The target is RuvC from Elizabethkingia, a crossover junction endodeoxyribonuclease of the family that cuts Holliday junctions during DNA recombination. The binder is an antibody Fv.

Target sequence: MKILALDIATTTGYSSSSGESGTFNCSFKKGESGSIRLLRFRNKVTELLDLIKPDIVAYERSAGRNTHSIKTQSEMIGVLTLMLEDRNIHYASYSPSEVKKFFTGKGNASKEYMIKTAKKKYPEIEIIDDNHSDALAILELAQSDLL

Starting binder: VH: EVQLVQSGAEVKKPGASVKVSCKASGYPITSANMYWVRQAPGQGLEWIGEINVFTDVKNFNEKFKSRATLTVDTSTSTAYLELSSLRSEDTAVYYCARVLRKDYWGQGTLVTVSS VL: DIQMTQSPSSLSASVGDRVTITCKASQNINDFLAWFQQKPGKAPKGLIRSANQLRSGVPSRFSGSGSGTDFTLTISSLQPEDFATYYCQQNFSDSLTFGQGTKVEIK

Modelled complex:
Amino acid sequence: MKILALDIATTTGYSSSSGESGTFNCSFKKGESGSIRLLRFRNKVTELLDLIKPDIVAYERSAGRNTHSIKTQSEMIGVLTLMLEDRNIHYASYSPSEVKKFFTGKGNASKEYMIKTAKKKYPEIEIIDDNHSDALAILELAQSDLL
Amino acid sequence: EVQLVQSGAEVKKPGASVKVSCKASGYPITSANMYWVRQAPGQGLEWIGEINVFTDVKNFNEKFKSRATLTVDTSTSTAYLELSSLRSEDTAVYYCARVLRKDYWGQGTLVTVSS
Amino acid sequence: DIQMTQSPSSLSASVGDRVTITCKASQNINDFLAWFQQKPGKAPKGLIRSANQLRSGVPSRFSGSGSGTDFTLTISSLQPEDFATYYCQQNFSDSLTFGQGTKVEIK
Repeated sequence: MKILALDIATTTGYSSSSGESGTFNCSFKKGESGSIRLLRFRNKVTELLDLIKPDIVAYERSAGRNTHSIKTQSEMIGVLTLMLEDRNIHYASYSPSEVKKFFTGKGNASKEYMIKTAKKKYPEIEIIDDNHSDALAILELAQSDLL
Repeated sequence: EVQLVQSGAEVKKPGASVKVSCKASGYPITSANMYWVRQAPGQGLEWIGEINVFTDVKNFNEKFKSRATLTVDTSTSTAYLELSSLRSEDTAVYYCARVLRKDYWGQGTLVTVSS
Repeated sequence: DIQMTQSPSSLSASVGDRVTITCKASQNINDFLAWFQQKPGKAPKGLIRSANQLRSGVPSRFSGSGSGTDFTLTISSLQPEDFATYYCQQNFSDSLTFGQGTKVEIK
């Protein structure tokens, strides 16, 4: 079973059970439509799905931040789940606190502690940022959840 | 297959300690939290605590925090609950569990505390 | 500690009945509510996580709803194997608590 885990944001973290991991960016320039973020996200996800061909995609549900951030994440999750339904790919979602509690033991773990734990668990992987470490945490939770 | 196999029933006197073991197989014990739950005869479920095996972070029900110790021996894939200063009301079946989307429970360990 | 109160404490029902069990939290726990089933002499079995997400292998006649403080477990058409005790559990805090249980008995 091949799993693709995503930490969905403007800079999206990804990690797969077959070893692919990293981040990609959906930023748009001043003067571009905000909808360009969704197009770039769809295009990047298309590339990942075609490359990895996962049996299941795991992602983190939106956490309460500011109103703009919540809206952006929700729109991107909507694009993702539509694409997965079109491809008949299974998916699972987890709350941020579930991922943190699973990965570190504390549901309110800091970004720094998440990165520290990820580096200790995966010493052979160069952790790029918090999005990358969160994607690794989501992957590990999904792998355990599917036993 | 995932299995949690617990140590056998125990009889203890008030004031003693008990150490219940829970051997995990079919998955790396460091890959999930281990929960401990008890149930007194005719009563409901009571959460004792949990351990994140990789980080060694522990969370306890306040009722047990001063008397309960949670440990794991990763070389034997075995989790332990130690409960000290036993009283008659500690008589219960004690369970270890790995609870995610799919859950696995030990078979339970009856601990009887009587004079 | 977050207190979890179930209603009713017990109920009698017939095969085919729709059964509803409620769980109330002493404070907002968002959707961090799980449901468990336990038969006599057996370990508990997880049914639902995150208020409304069925666990693997759980029949679709089970459903969960609610958020905040008020939660409901529903069995749409009771089957003989569903006569058991049901527990809610919050996992909002790092200190988990169970409800006191609801026994579902044959009428």

The site centres on a helix running through E98, K101 and F102 into the G105–K106 loop. It also takes in T117, K120 and K121 on another helix, a strand and loop around Y94 and S95, R61, and the tail from E140 to L147.

All structures and binding changes here are a model's predictions, not measurements. Binder residues are marked HC (heavy chain) or LC (light chain) and numbered sequentially along each chain; unmarked residues are the target's. Each mutant is built on the current lead, initially the starting design.

The model says HC N52→Q weakens the interface. In CDR-H2, the asparagine hydrogen-bonds to the F102 backbone and rests against T104 and G105. Glutamine keeps all this and adds a bond to the F103 backbone, but HC Y104 loses its packing on L147. The longer side chain may nudge the whole binder out of place.

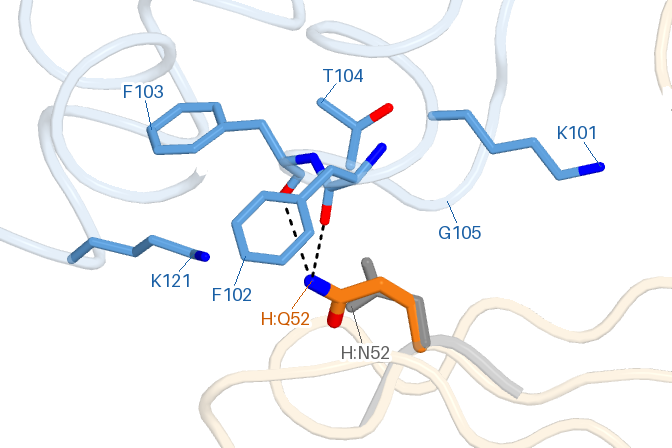
HC N52→Q near F102, F103, T104 and G105, with the old side chain gray, the new one orange and target residues blue. These views use one predicted model apiece and draw its polar contacts as dashes; some don't hold up in repeat predictions, and the text doesn't count them.

With HC T55→N, predicted binding drops sharply. Threonine both packs against T104 and hydrogen-bonds to its backbone. The model cannot place the mutant reliably, so we can only infer that this spot suits threonine's short, branched shape and hydroxyl better than an amide.

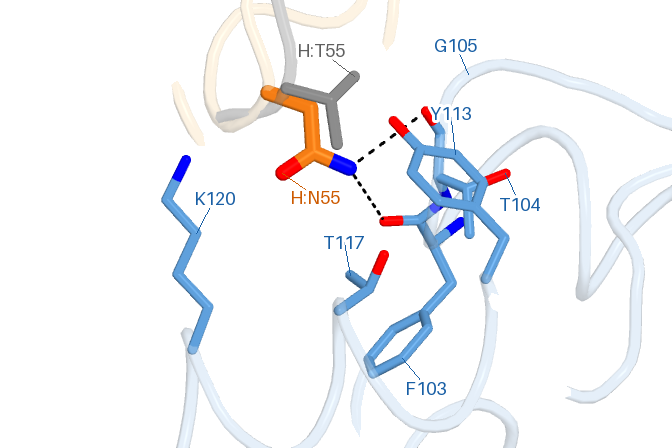
HC T55→N beside T104 and G105.

The HC V57→L mutant's affinity is estimated to be lower than the current lead's. Valine lies against G105 and K106. Leucine is also hydrophobic but reaches farther, perhaps too far for this loop, and its pose is uncertain.

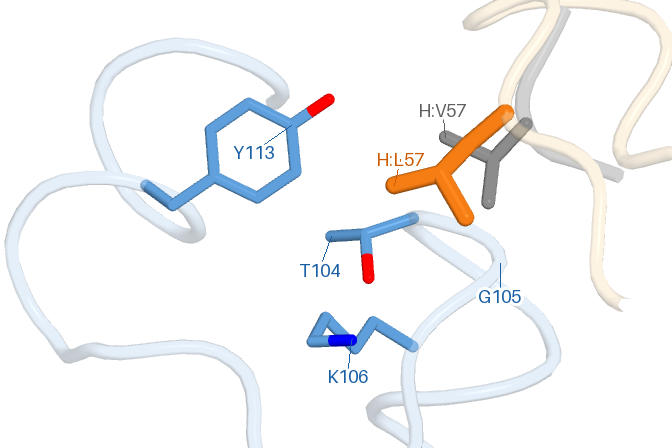
HC V57→L beside G105 and K106.

With HC T55→V + HC N59→Y, the modelled hold loosens greatly, and no dependable pose emerges. Valine lacks the hydroxyl for bonding to the T104 backbone, while a bulky tyrosine replaces the amide that bonded to K106 and the G105 backbone. Either change could be responsible.

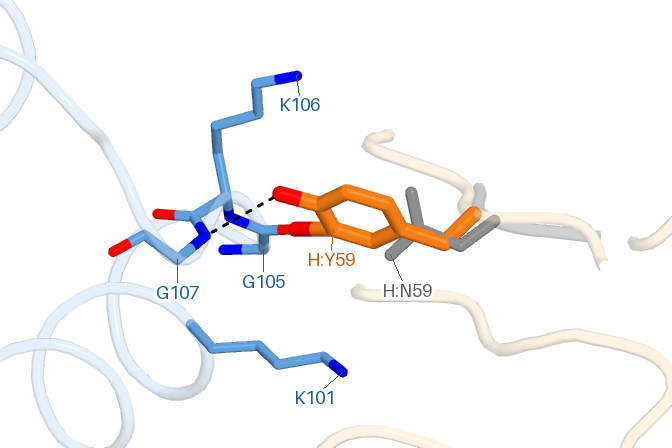
HC N59→Y near G105, K106 and G107.

The model says HC R98→G + LC R49→I badly weakens the interface. The CDR-H3 arginine bonded to the S144 backbone and leaned on L147; the light-chain framework arginine packed against Y94 and formed a salt bridge with E98. Neither replacement can supply those polar side-chain contacts, though the unresolved pose leaves the blame unassigned.

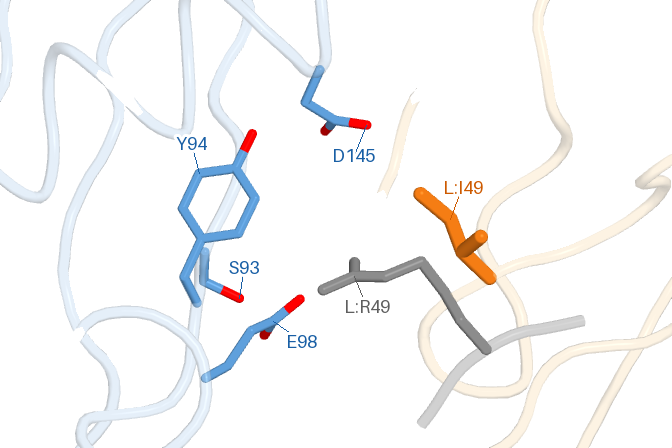
LC R49→I near Y94 and E98.

HC N52→D + HC V57→I sends predicted binding far below the current lead's, with no trustworthy pose. Aspartate gives up the amide hydrogen that asparagine could donate to the F102 backbone, and isoleucine adds bulk against G105 and K106. Both are plausible costs.

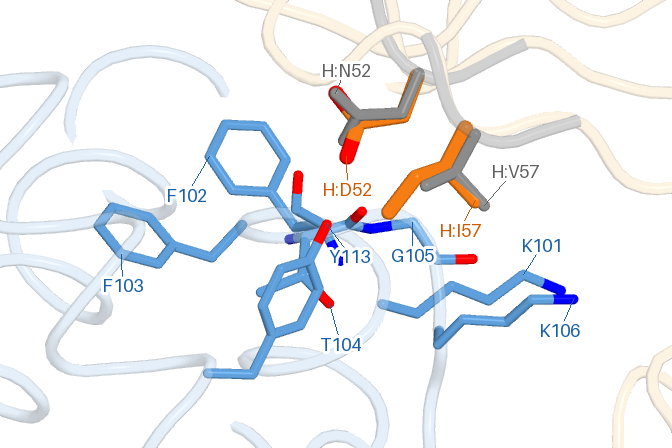
HC N52→D + HC V57→I, laid onto the earlier design's pose, near F102, T104, G105 and K106.

For HC S31→Y, estimated affinity is much lower. This CDR-H1 serine bonds to S144 through its backbone, which tyrosine could in principle also do. The model finds no convincing placement, suggesting that the broad ring fits poorly here.

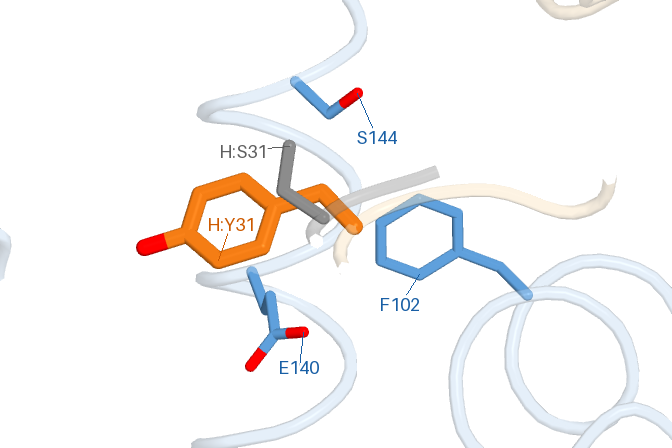
HC S31→Y near E140 and S144.

With HC F54→Y, the predicted grip is far looser. Phenylalanine nestles against T117, K120 and K121, whose lysine stems offer a greasy surface. The mutant's pose is uncertain, but the added hydroxyl may lack room or a partner.

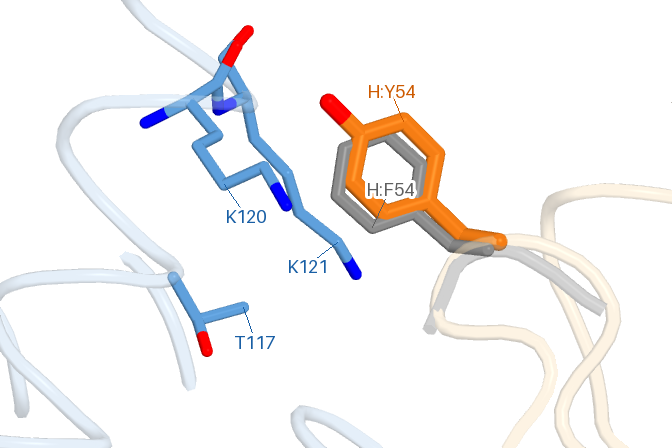
HC F54→Y against T117, K120 and K121.

The model says HC R101→K leaves the interface about as strong as before. Lysine keeps this CDR-H3 position's packing and backbone hydrogen bond with D145, but loses the salt bridge. That bridge seems dispensable, though with no gain, the current lead stays.

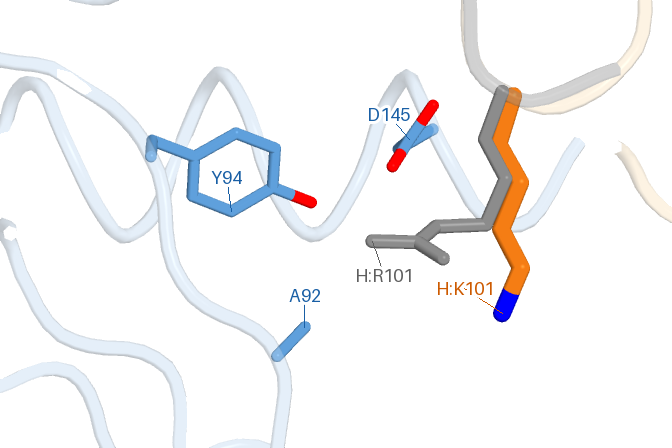
HC R101→K near Y94 and D145.

LC F32→K raises predicted binding and becomes the current lead. The CDR-L1 phenylalanine lay against S95 and S97, whereas lysine hydrogen-bonds to S95. A polar partner probably suits these serines better, enough to offset the like charge of nearby R61 and the loss of LC R49's packing on Y94.

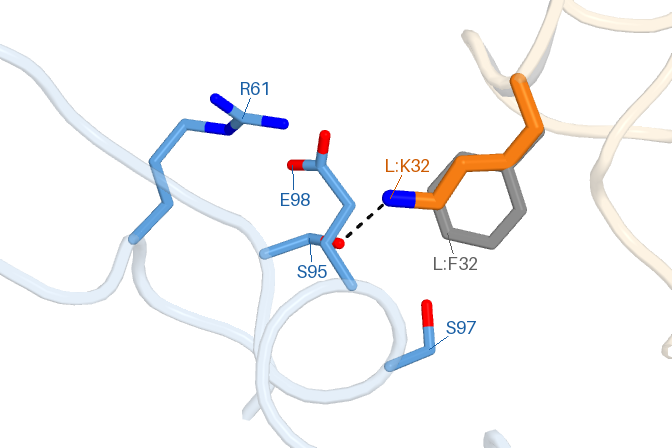
LC F32→K among R61, S95, S97 and E98.

The estimated affinity of HC S31→K + LC S93→T is close to the current lead's. Lysine trades the backbone bond to S144 for packing against E140. In CDR-L3, the serine only grazed K101, and threonine makes no lasting contact. The pair is not kept.

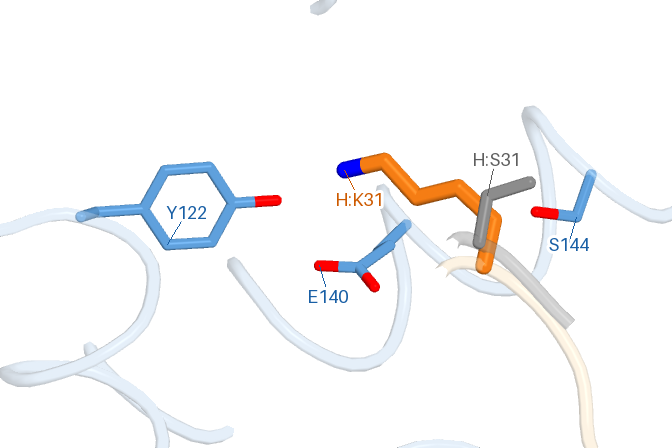
HC S31→K near Y122, E140 and S144.

With HC S31→K + LC L96→Q, the computed hold loosens. Here lysine retains the S144 backbone bond, and glutamine only brushes K101, as leucine did. The losses lie elsewhere: HC F54 leaves T117, and LC D94 loses its packing on K106 and its bond to the G107 backbone. The pair may shift how the binder sits.

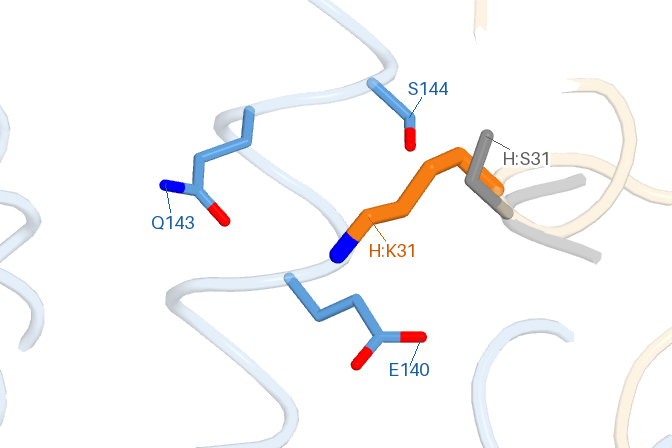
HC S31→K near E140, Q143 and S144.

The model says HC N52→L greatly weakens the interface, and it cannot settle on a pose. Leucine is near asparagine in size, but its side chain cannot hydrogen-bond to the F102 backbone. Together with the glutamine and aspartate mutants, this suggests that both the amide and its reach matter.

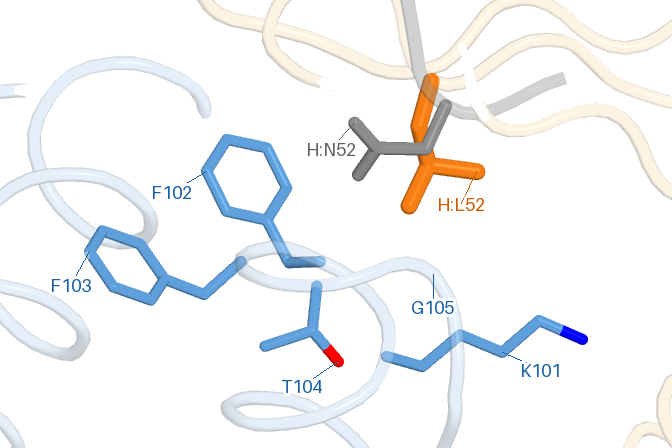
HC N52→L near F102, T104 and G105.

HC S31→I brings predicted binding down. Isoleucine keeps the backbone bond to S144 and adds packing against the same residue, so the contacts do not explain the loss.

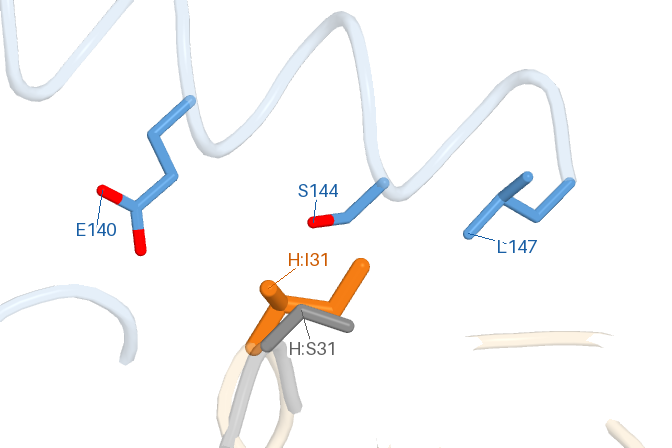
HC S31→I near E140, S144 and L147.

Affinity for HC F54→H + HC Y104→L is estimated to be far lower, and the pose is unreliable. Histidine puts a smaller, more polar ring where phenylalanine met T117, K120 and K121. HC Y104 only skims L147 in the current lead, which makes histidine the likelier cause, although the pair cannot prove it.

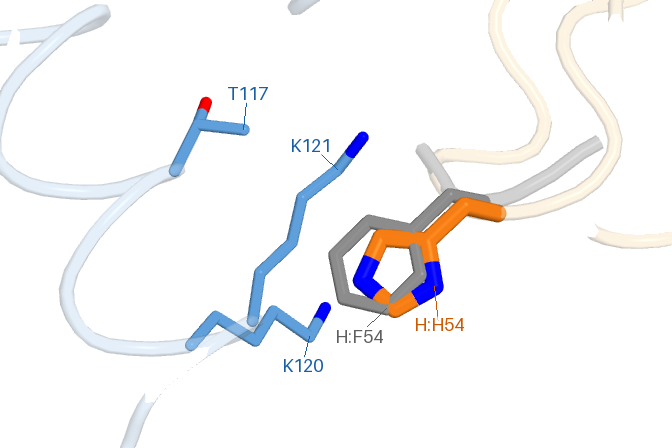
HC F54→H beside T117, K120 and K121.

With HC N33→T, the modelled hold is essentially unchanged. The CDR-H1 asparagine lightly touched K101 and F102, and threonine makes no consistent contact. There was apparently little to lose, and the current lead stands.

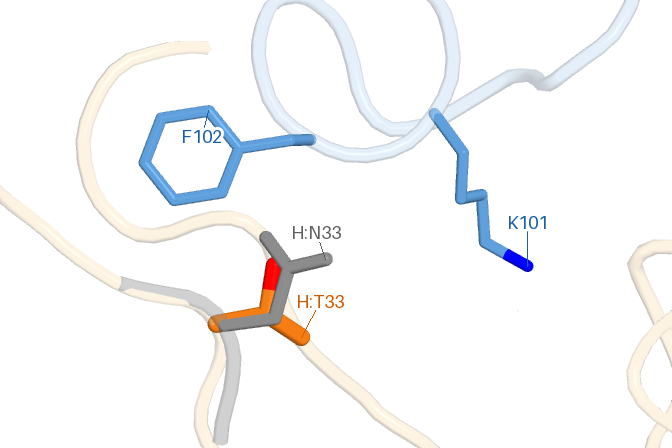
HC N33→T near K101 and F102.

The model says HC S31→K + HC A32→G greatly strengthens the interface, making this the current lead. Lysine again swaps the S144 backbone bond for packing on E140, and glycine, like alanine, hardly reaches F102. HC R98 also loses its bond to the S144 backbone. The same E140 contact brought no gain alongside LC S93→T, so glycine may help by letting the loop settle differently. Neither mutation was tried alone, however, and the credit belongs to the pair.

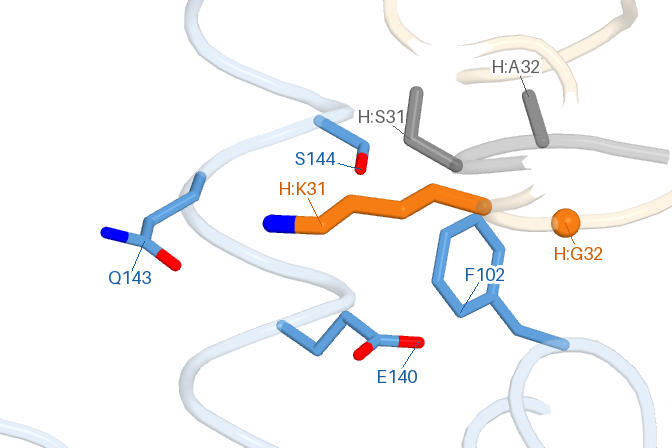
HC S31→K + HC A32→G near F102, E140, Q143 and S144.

The best design overall therefore carries HC S31→K + HC A32→G + LC F32→K. It is predicted to bind far better than the start, with a confidently modelled interface. In that model, LC K32 bonds to both S95 and S97, HC N33 to the K101 backbone, and HC R101 to the S93 backbone.

Final binder: VH: EVQLVQSGAEVKKPGASVKVSCKASGYPITKGNMYWVRQAPGQGLEWIGEINVFTDVKNFNEKFKSRATLTVDTSTSTAYLELSSLRSEDTAVYYCARVLRKDYWGQGTLVTVSS VL: DIQMTQSPSSLSASVGDRVTITCKASQNINDKLAWFQQKPGKAPKGLIRSANQLRSGVPSRFSGSGSGTDFTLTISSLQPEDFATYYCQQNFSDSLTFGQGTKVEIK

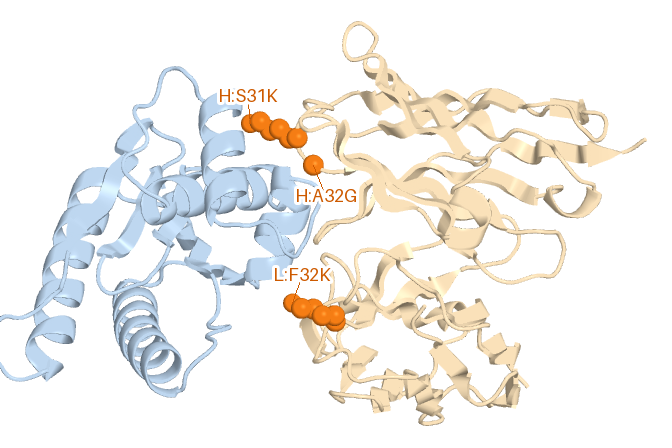
The whole final complex, with the target pale blue, the binder pale orange and side chains that differ from the start as orange spheres.

So what does this target want? The predictions favor a closely fitted CDR-H2. Keep small polar side chains at HC N52, HC T55 and HC N59 to bond with the backbone of F102, T104 and G105, a compact HC V57 against the loop, and a plain aromatic HC F54 against T117, K120 and K121. Every mutant touching these positions fared worse, although HC N59 was changed only in a pair.

Around that core, the modelled interface pairs acidic HC E50 and LC D94 with K101, and basic LC R49 with E98. Hydrophobic HC L100 covers F102, S144 and D145, while either arginine or lysine serves beside D145 at HC 101. Of these, only HC 101 was tested on its own.

The predicted gains come at the edges: lysine at LC 32 facing the serines, and lysine at HC 31 together with glycine at HC 32 near E140. The predictions argue against tyrosine or isoleucine at HC 31, against removing HC R98 and LC R49 together, and against even conservative-looking swaps at the CDR-H2 contacts tested.